Q: The target is a demethoxyubiquinone hydroxylase family protein from Alphaproteobacteria: MEARDQRTIARILKVNHAGEHGAIRIYRAQIWVARRLYPDLLPFLTETIGHEIEHCRLFLDAMPQRQARPCRFMGFWGSGGLILGVATALMTRQGIWICTAAIEAAVHRHLDDQLHFVRDRDVQLHALIESIRGEELQHLRTAQENIVARTRWTRFLTAIISWATDVVIWLSTSGDSRKMAQDLAAARLATG

The starting design is a 64-residue minibinder: MIKLIIWFIKFIAFIFIPQAYYLKLFGDPSSKESDWEKYQKYTKFYDEKGDKLSDEFLEIIKEQ

Predicted structure:
Amino acid sequence: MEARDQRTIARILKVNHAGEHGAIRIYRAQIWVARRLYPDLLPFLTETIGHEIEHCRLFLDAMPQRQARPCRFMGFWGSGGLILGVATALMTRQGIWICTAAIEAAVHRHLDDQLHFVRDRDVQLHALIESIRGEELQHLRTAQENIVARTRWTRFLTAIISWATDVVIWLSTSGDSRKMAQDLAAARLATG
Amino acid sequence: MIKLIIWFIKFIAFIFIPQAYYLKLFGDPSSKESDWEKYQKYTKFYDEKGDKLSDEFLEIIKEQ
């Protein structure tokens, strides 16, 4: 396997671990609000954060043998997730569902691109990402089923959260995201 | 009012203090802990500080 491919795999792990950490902070903040305002959502939020914690562990444990390191700015990403989680939870229970749908959709797109690259390069990592994608799809479907209205407000909030998620993914690679994006795009065309 | 201002200053500090602790944990060359153990220490520290800050906020609002 080429040295460039090994570096891209390490970047994939760094991005995925940072993303799971951010999700954990979002859901924890939403639980803090929901236990006071929307206790009916606690079973979903509690189950979902449990999955994200396990995903975070799995990605972190996959790093040493692939010479990957966690992102240096995890505390800042976590604080951003905390703020987003509180803000969306205060936009009624619909804010929580819209936030989950937007984040999971953006994450799903990134995981899908990663699977194209990893498929012929790292069979074990491919299986891990595929398994996690399956669980993330369930979170996405649950959130989508609970969004009551498809207003301009819903689309606007979804767009902002999706854009913010993409920016965080870009920043978590410390500017190396261009090389990673080129490799993932090339892999997607090869499978096309 | 002044209690909320002090609380907000603590909140701003909370953005930076766990980040500094994270860098200490993962930058220690003498540590024999796994990355997962370091992450768990970090998340425990973050949660404890966050919970304390949250409890202080709720107490201030309750007095208002």

Where do they meet?

A: Binder helix 1 lies along the target's R69 to F73 loop and the helix that follows, through I83. Binder helix 2 crosses a helical surface that includes target H21, R25, R28, W32 and L60. All structures and outcomes here are computed rather than measured, and real binding may differ.

Q: Each round mutates the best binder so far, the reference. If Q19E goes in, is the complex more or less stable?

A: Less stable, by prediction. Binder Q19 hydrogen-bonds to the backbone of target R72, G75 and F76. Glutamate still rests against G75 and F76 but loses those bonds, probably because it lacks the amide's hydrogen donor. Binder I15 also loses target F76. The starting design remains the reference.

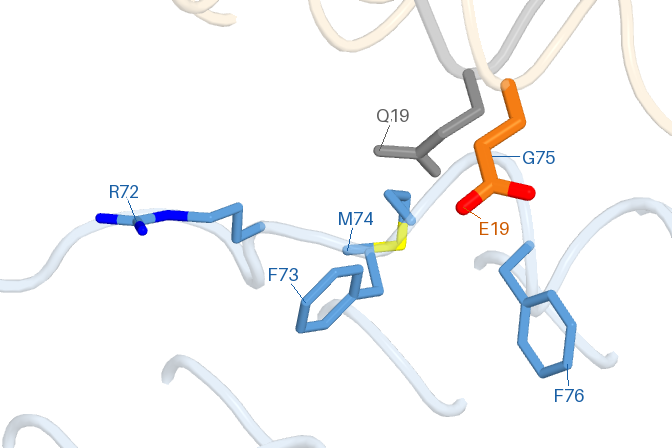
Q19E beside target R72 to F76, with the old side chain gray, the new one orange and target residues blue. In every panel, a dashed line is a polar contact in that particular model; a bond that most other predictions lack is treated as absent in the text.

Q: Will Y22W let the binder engage the target more strongly?

A: Yes, more strongly in the model. Tryptophan keeps tyrosine's hydrogen bond to the target C71 backbone and its contacts with R72 and M74, and also reaches target H17 and P70. The broader ring seems to fill this spot better, although binder Y39 gives up H17. Y22W joins the reference.

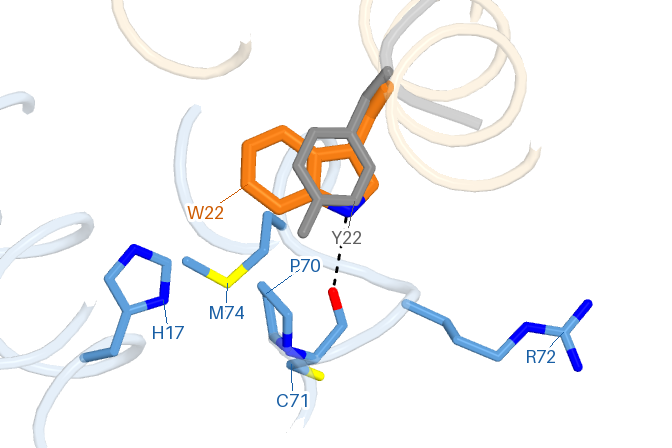
Y22W with target H17, P70, C71, R72 and M74.

Q: Would D35N with G50I be expected to raise or lower binding?

A: Raise it, most likely. Binder position 35 trades a salt bridge with target R69 for contact with target L60 and a hydrogen bond to its backbone. Binder I50 meets target L82, where glycine had no lasting partner. Binder F11 and W36 gain target L82 and I53 respectively, and binder K38 no longer sits near the similarly charged R69. Both mutations carry forward, and their contributions can't be separated.

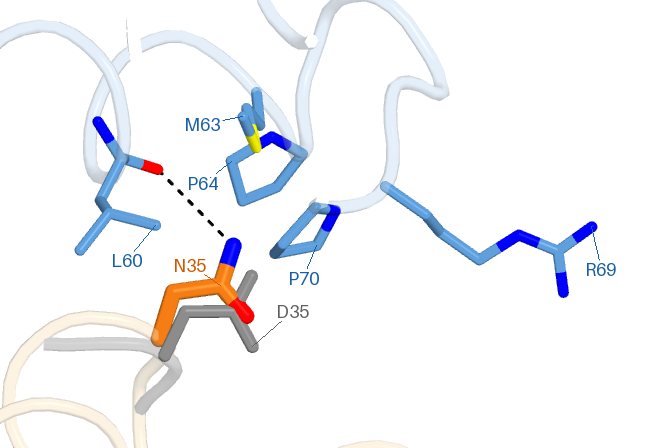
D35N with target L60, M63, P64, R69 and P70.

Q: Is Y46R with I50V an upgrade?

A: No, a predicted downgrade. Binder R46 keeps the hydrogen bond to target S79 and adds one to the G78 backbone, but brings positive charge close to target R25. The shorter V50 only grazes target L82. Repulsion, lost packing or both could be responsible, and neither mutation is kept.

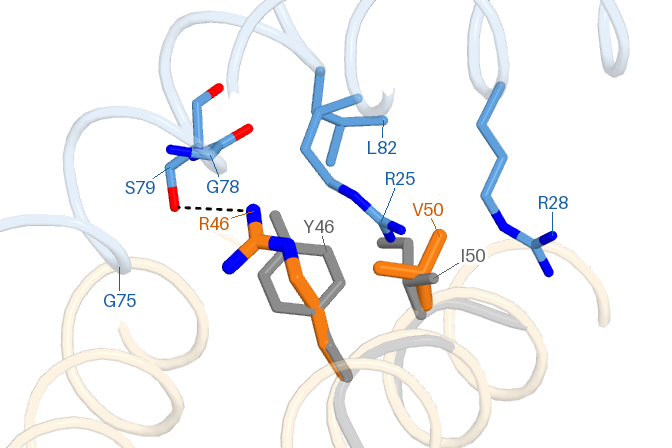
Y46R and I50V with target R25, G78, S79 and L82.

Q: If F16E is made, does binding suffer?

A: Yes, predicted binding suffers. Binder F16 lies against target F76, while glutamate finds no consistent partner. A carboxylate is presumably a poor substitute for that aromatic pairing, so F16 stays.

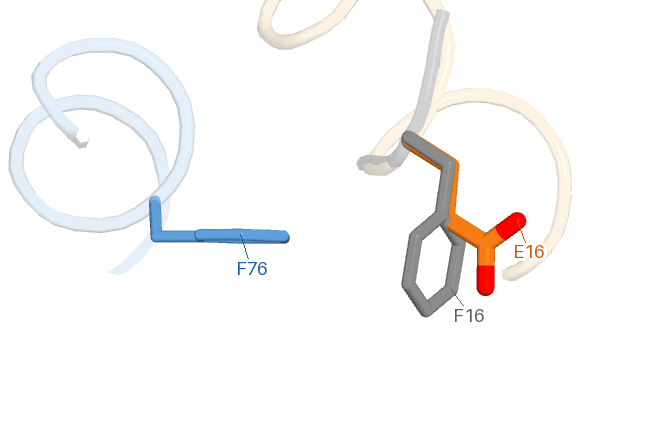
F16E beside target F76.

Q: With T43W, is the complex more or less stable?

A: Less stable in the model, so it is dropped. Binder T43 only brushes target R25, whereas tryptophan reaches target I24 and I53. However, binder W36 loses I53, binder D47 loses its packing against target R28, and binder Y46 switches its hydrogen bond from target S79 to the G78 backbone. The added bulk appears to unsettle its neighbours.

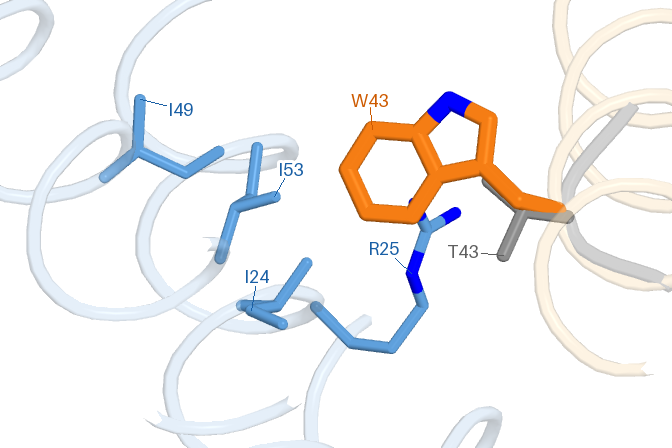
T43W with target I24, R25, I49 and I53.

Q: Will Y39V make the binder hold on more strongly?

A: No, less strongly, by prediction. Binder Y39 hydrogen-bonds to target H21 and nestles against H21, C56 and L60. Valine retains only L60, apparently too short for the rest, and binder N35 loses its bond to that residue's backbone. Y39 stays.

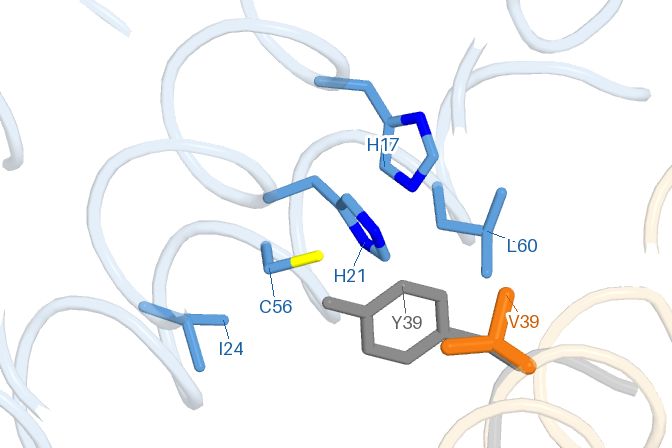
Y39V with target H21, C56 and L60.

Q: Relative to the reference, should F14Q with Q19G raise or lower binding?

A: Lower it greatly, the model suggests. Binder F14 loses only a glancing touch on target S79 and L82, while glycine at 19 gives up all the bonding and packing with target R72, F73, G75 and F76. That makes Q19G the likelier cause, though this round doesn't isolate it. Both are discarded.

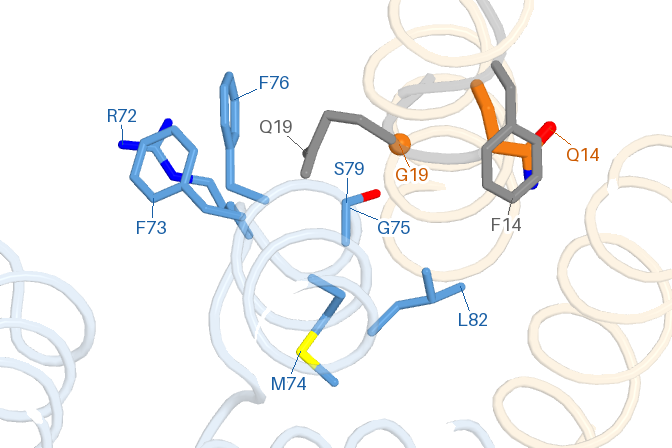
Q19G and F14Q with target R72 to F76, S79 and L82.

Q: Is Y39I an upgrade?

A: No, a large predicted downgrade. Isoleucine cannot supply tyrosine's hydrogen bond to target H21, but the binder can't be placed reliably here, so no new contacts explain the size of the drop. The reference stands.

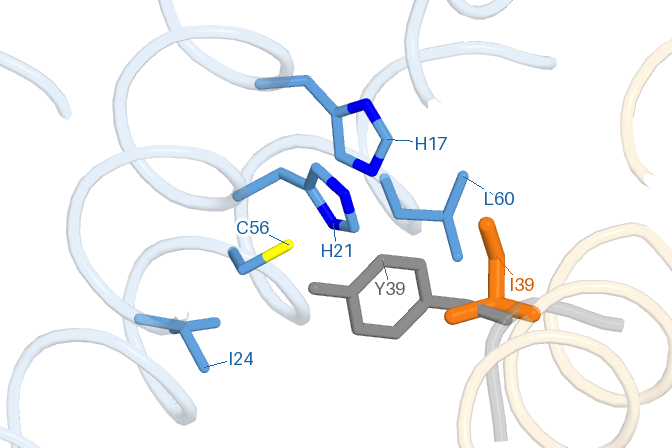
Y39I with target H21, C56 and L60.

Q: Would binding suffer with Q19Y?

A: Yes, it is expected to suffer badly. Tyrosine touches target F73 and F76 but makes none of glutamine's backbone hydrogen bonds. A bulky ring probably can't put a polar group where the amide sits. Q19 stays.

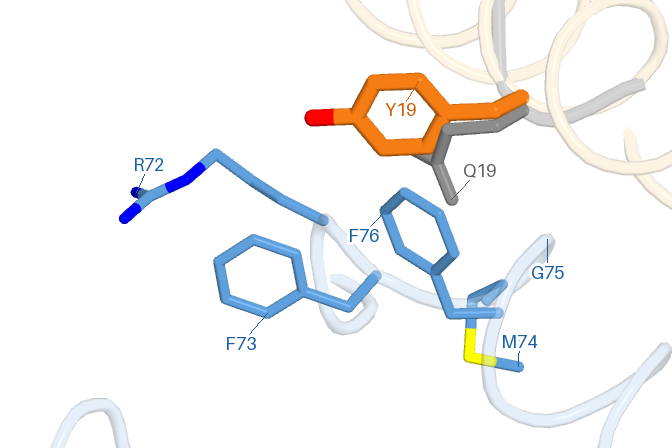
Q19Y beside target R72 to F76.

Q: Does N35Y leave the complex more or less stable?

A: About equally stable, as modelled. Tyrosine spreads over target L60, M63, P64 and P70, but the bond to the L60 backbone goes, and binder W36 loses target I53. Gains and losses seem to cancel, and the reference keeps N35.

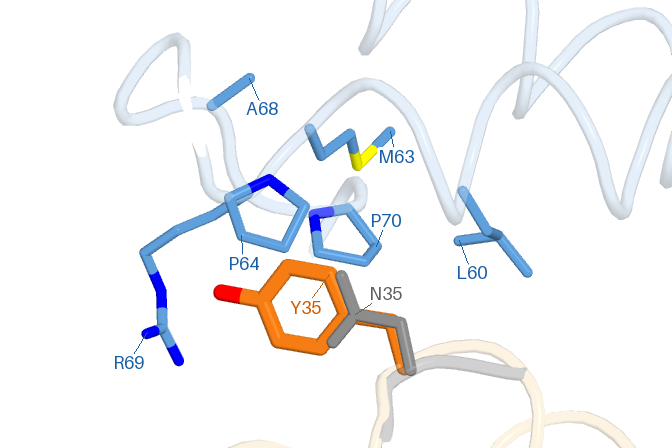
N35Y with target L60, M63, P64 and P70.

Q: Will F11R let the binder engage more strongly?

A: No, far less strongly in the prediction. Binder F11 covers target L82 and I83, while arginine merely skims L82. These hydrophobic side chains likely offer little to a charged group. Binder Y46 also loses its bond to target S79. F11 stays.

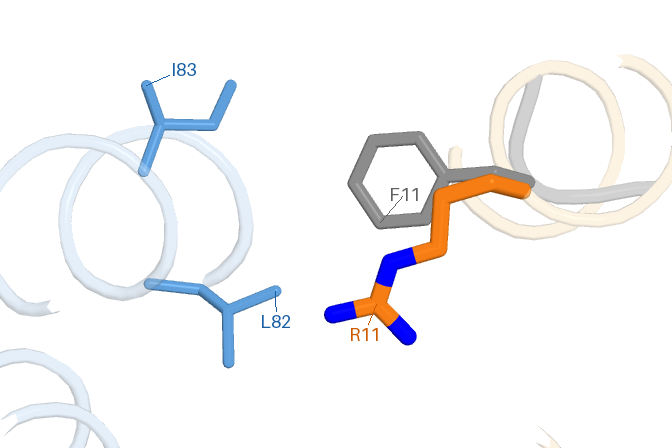
F11R with target L82 and I83.

Q: Would Y46H with D47E be expected to raise or lower binding?

A: Lower it, most likely. Binder H46 hydrogen-bonds to target R25 instead of S79, and E47 preserves the salt bridges to target R25 and R28. Binder F11 and W36 lose target L82 and I53 respectively. Those losses may matter, but the contacts don't single out either mutation, and neither is kept.

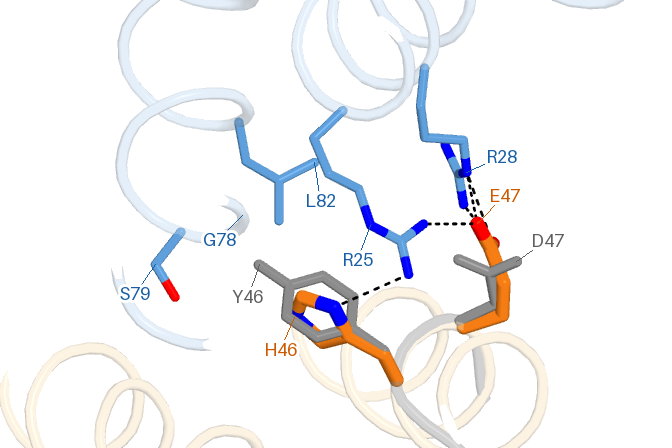
Y46H and D47E with target R25, R28 and S79.

Q: Is Y46L with L58K an upgrade?

A: No, a downgrade in the model. Binder L46 still touches target R25 but cannot hydrogen-bond to S79. At binder position 58, lysine gives up leucine's contact with target W32 and sits near the positive target R36. Either change could hurt, and the reference is unchanged.

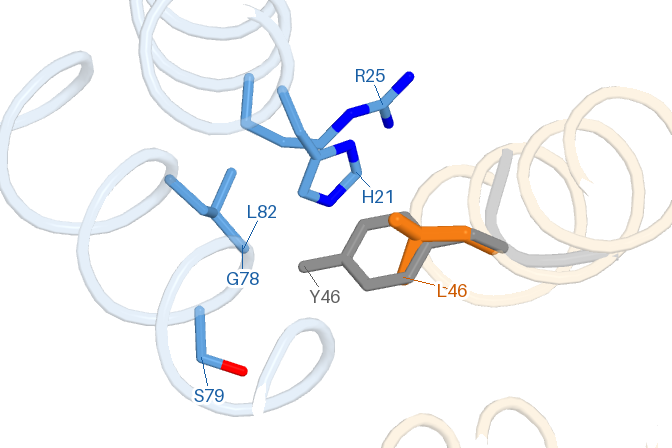
Y46L with target R25, G78, S79 and L82.

Q: If Q19N is made, does binding suffer?

A: Yes, computed binding suffers. Asparagine keeps the packing partners and still bonds to the target backbone, now at R72, M74 and G75 rather than R72, G75 and F76. The contacts don't clearly explain the loss, though the shorter amide may bond with poorer geometry. Q19 stays.

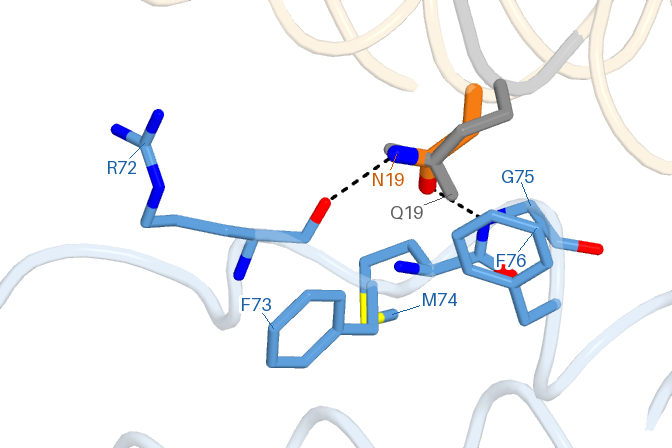
Q19N beside target R72 to F76.

Q: With P18S, is the complex more or less stable?

A: More stable, by prediction. Binder P18 has no lasting target contact, and serine only brushes target G75 and S79. Elsewhere, binder Y46 gains contact with target L82, and binder S54 hydrogen-bonds to target W32. Proline lacks a backbone NH and tends to distort helices, so replacing it may help the binder settle. P18S joins the reference.

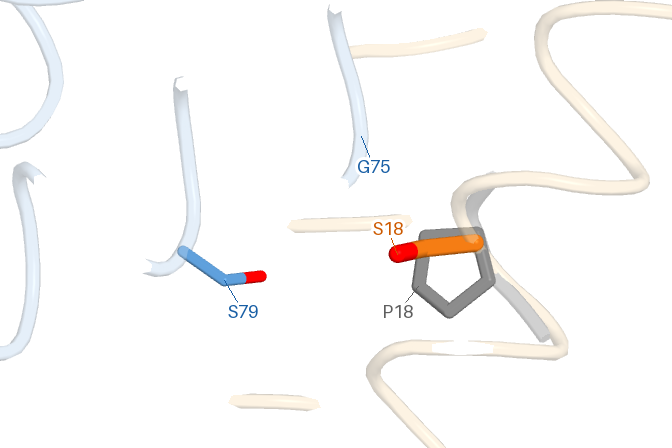
P18S with target G75 and S79.

Q: Which design comes out best?

A: The one carrying P18S, Y22W, D35N and G50I: MIKLIIWFIKFIAFIFISQAYWLKLFGDPSSKESNWEKYQKYTKFYDEKIDKLSDEFLEIIKEQ

It is predicted to be far better than the start, with a confidently modelled interface.

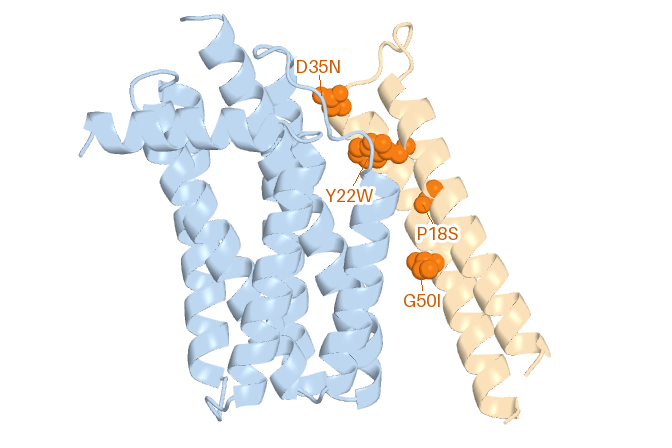
The whole final complex, with the target pale blue, the binder pale orange and side chains that differ from the start as orange spheres.

Q: What does this target want from a binder?

A: On binder helix 1, the predictions favor glutamine at 19 to bond with the target backbone, tryptophan at 22 against the loop, and phenylalanines at 11 and 16 for target L82, I83 and F76. They prefer serine to proline at 18.

On binder helix 2, they favor tyrosine at 39 for target H21, while 35 accepts asparagine or tyrosine. Binder Y46, I50 and L58 look useful, though only paired mutations support them. Binder D47 and D51 supply negative charge to the target's R25 and R28 patch, and binder W36 covers target I53, R57 and L60.

The predictions discourage replacing binder Q19, putting small branched side chains at 39, crowding 43, and placing charges against hydrophobic patches. More tentatively, they also disfavor positive charge beside target R25 or R36.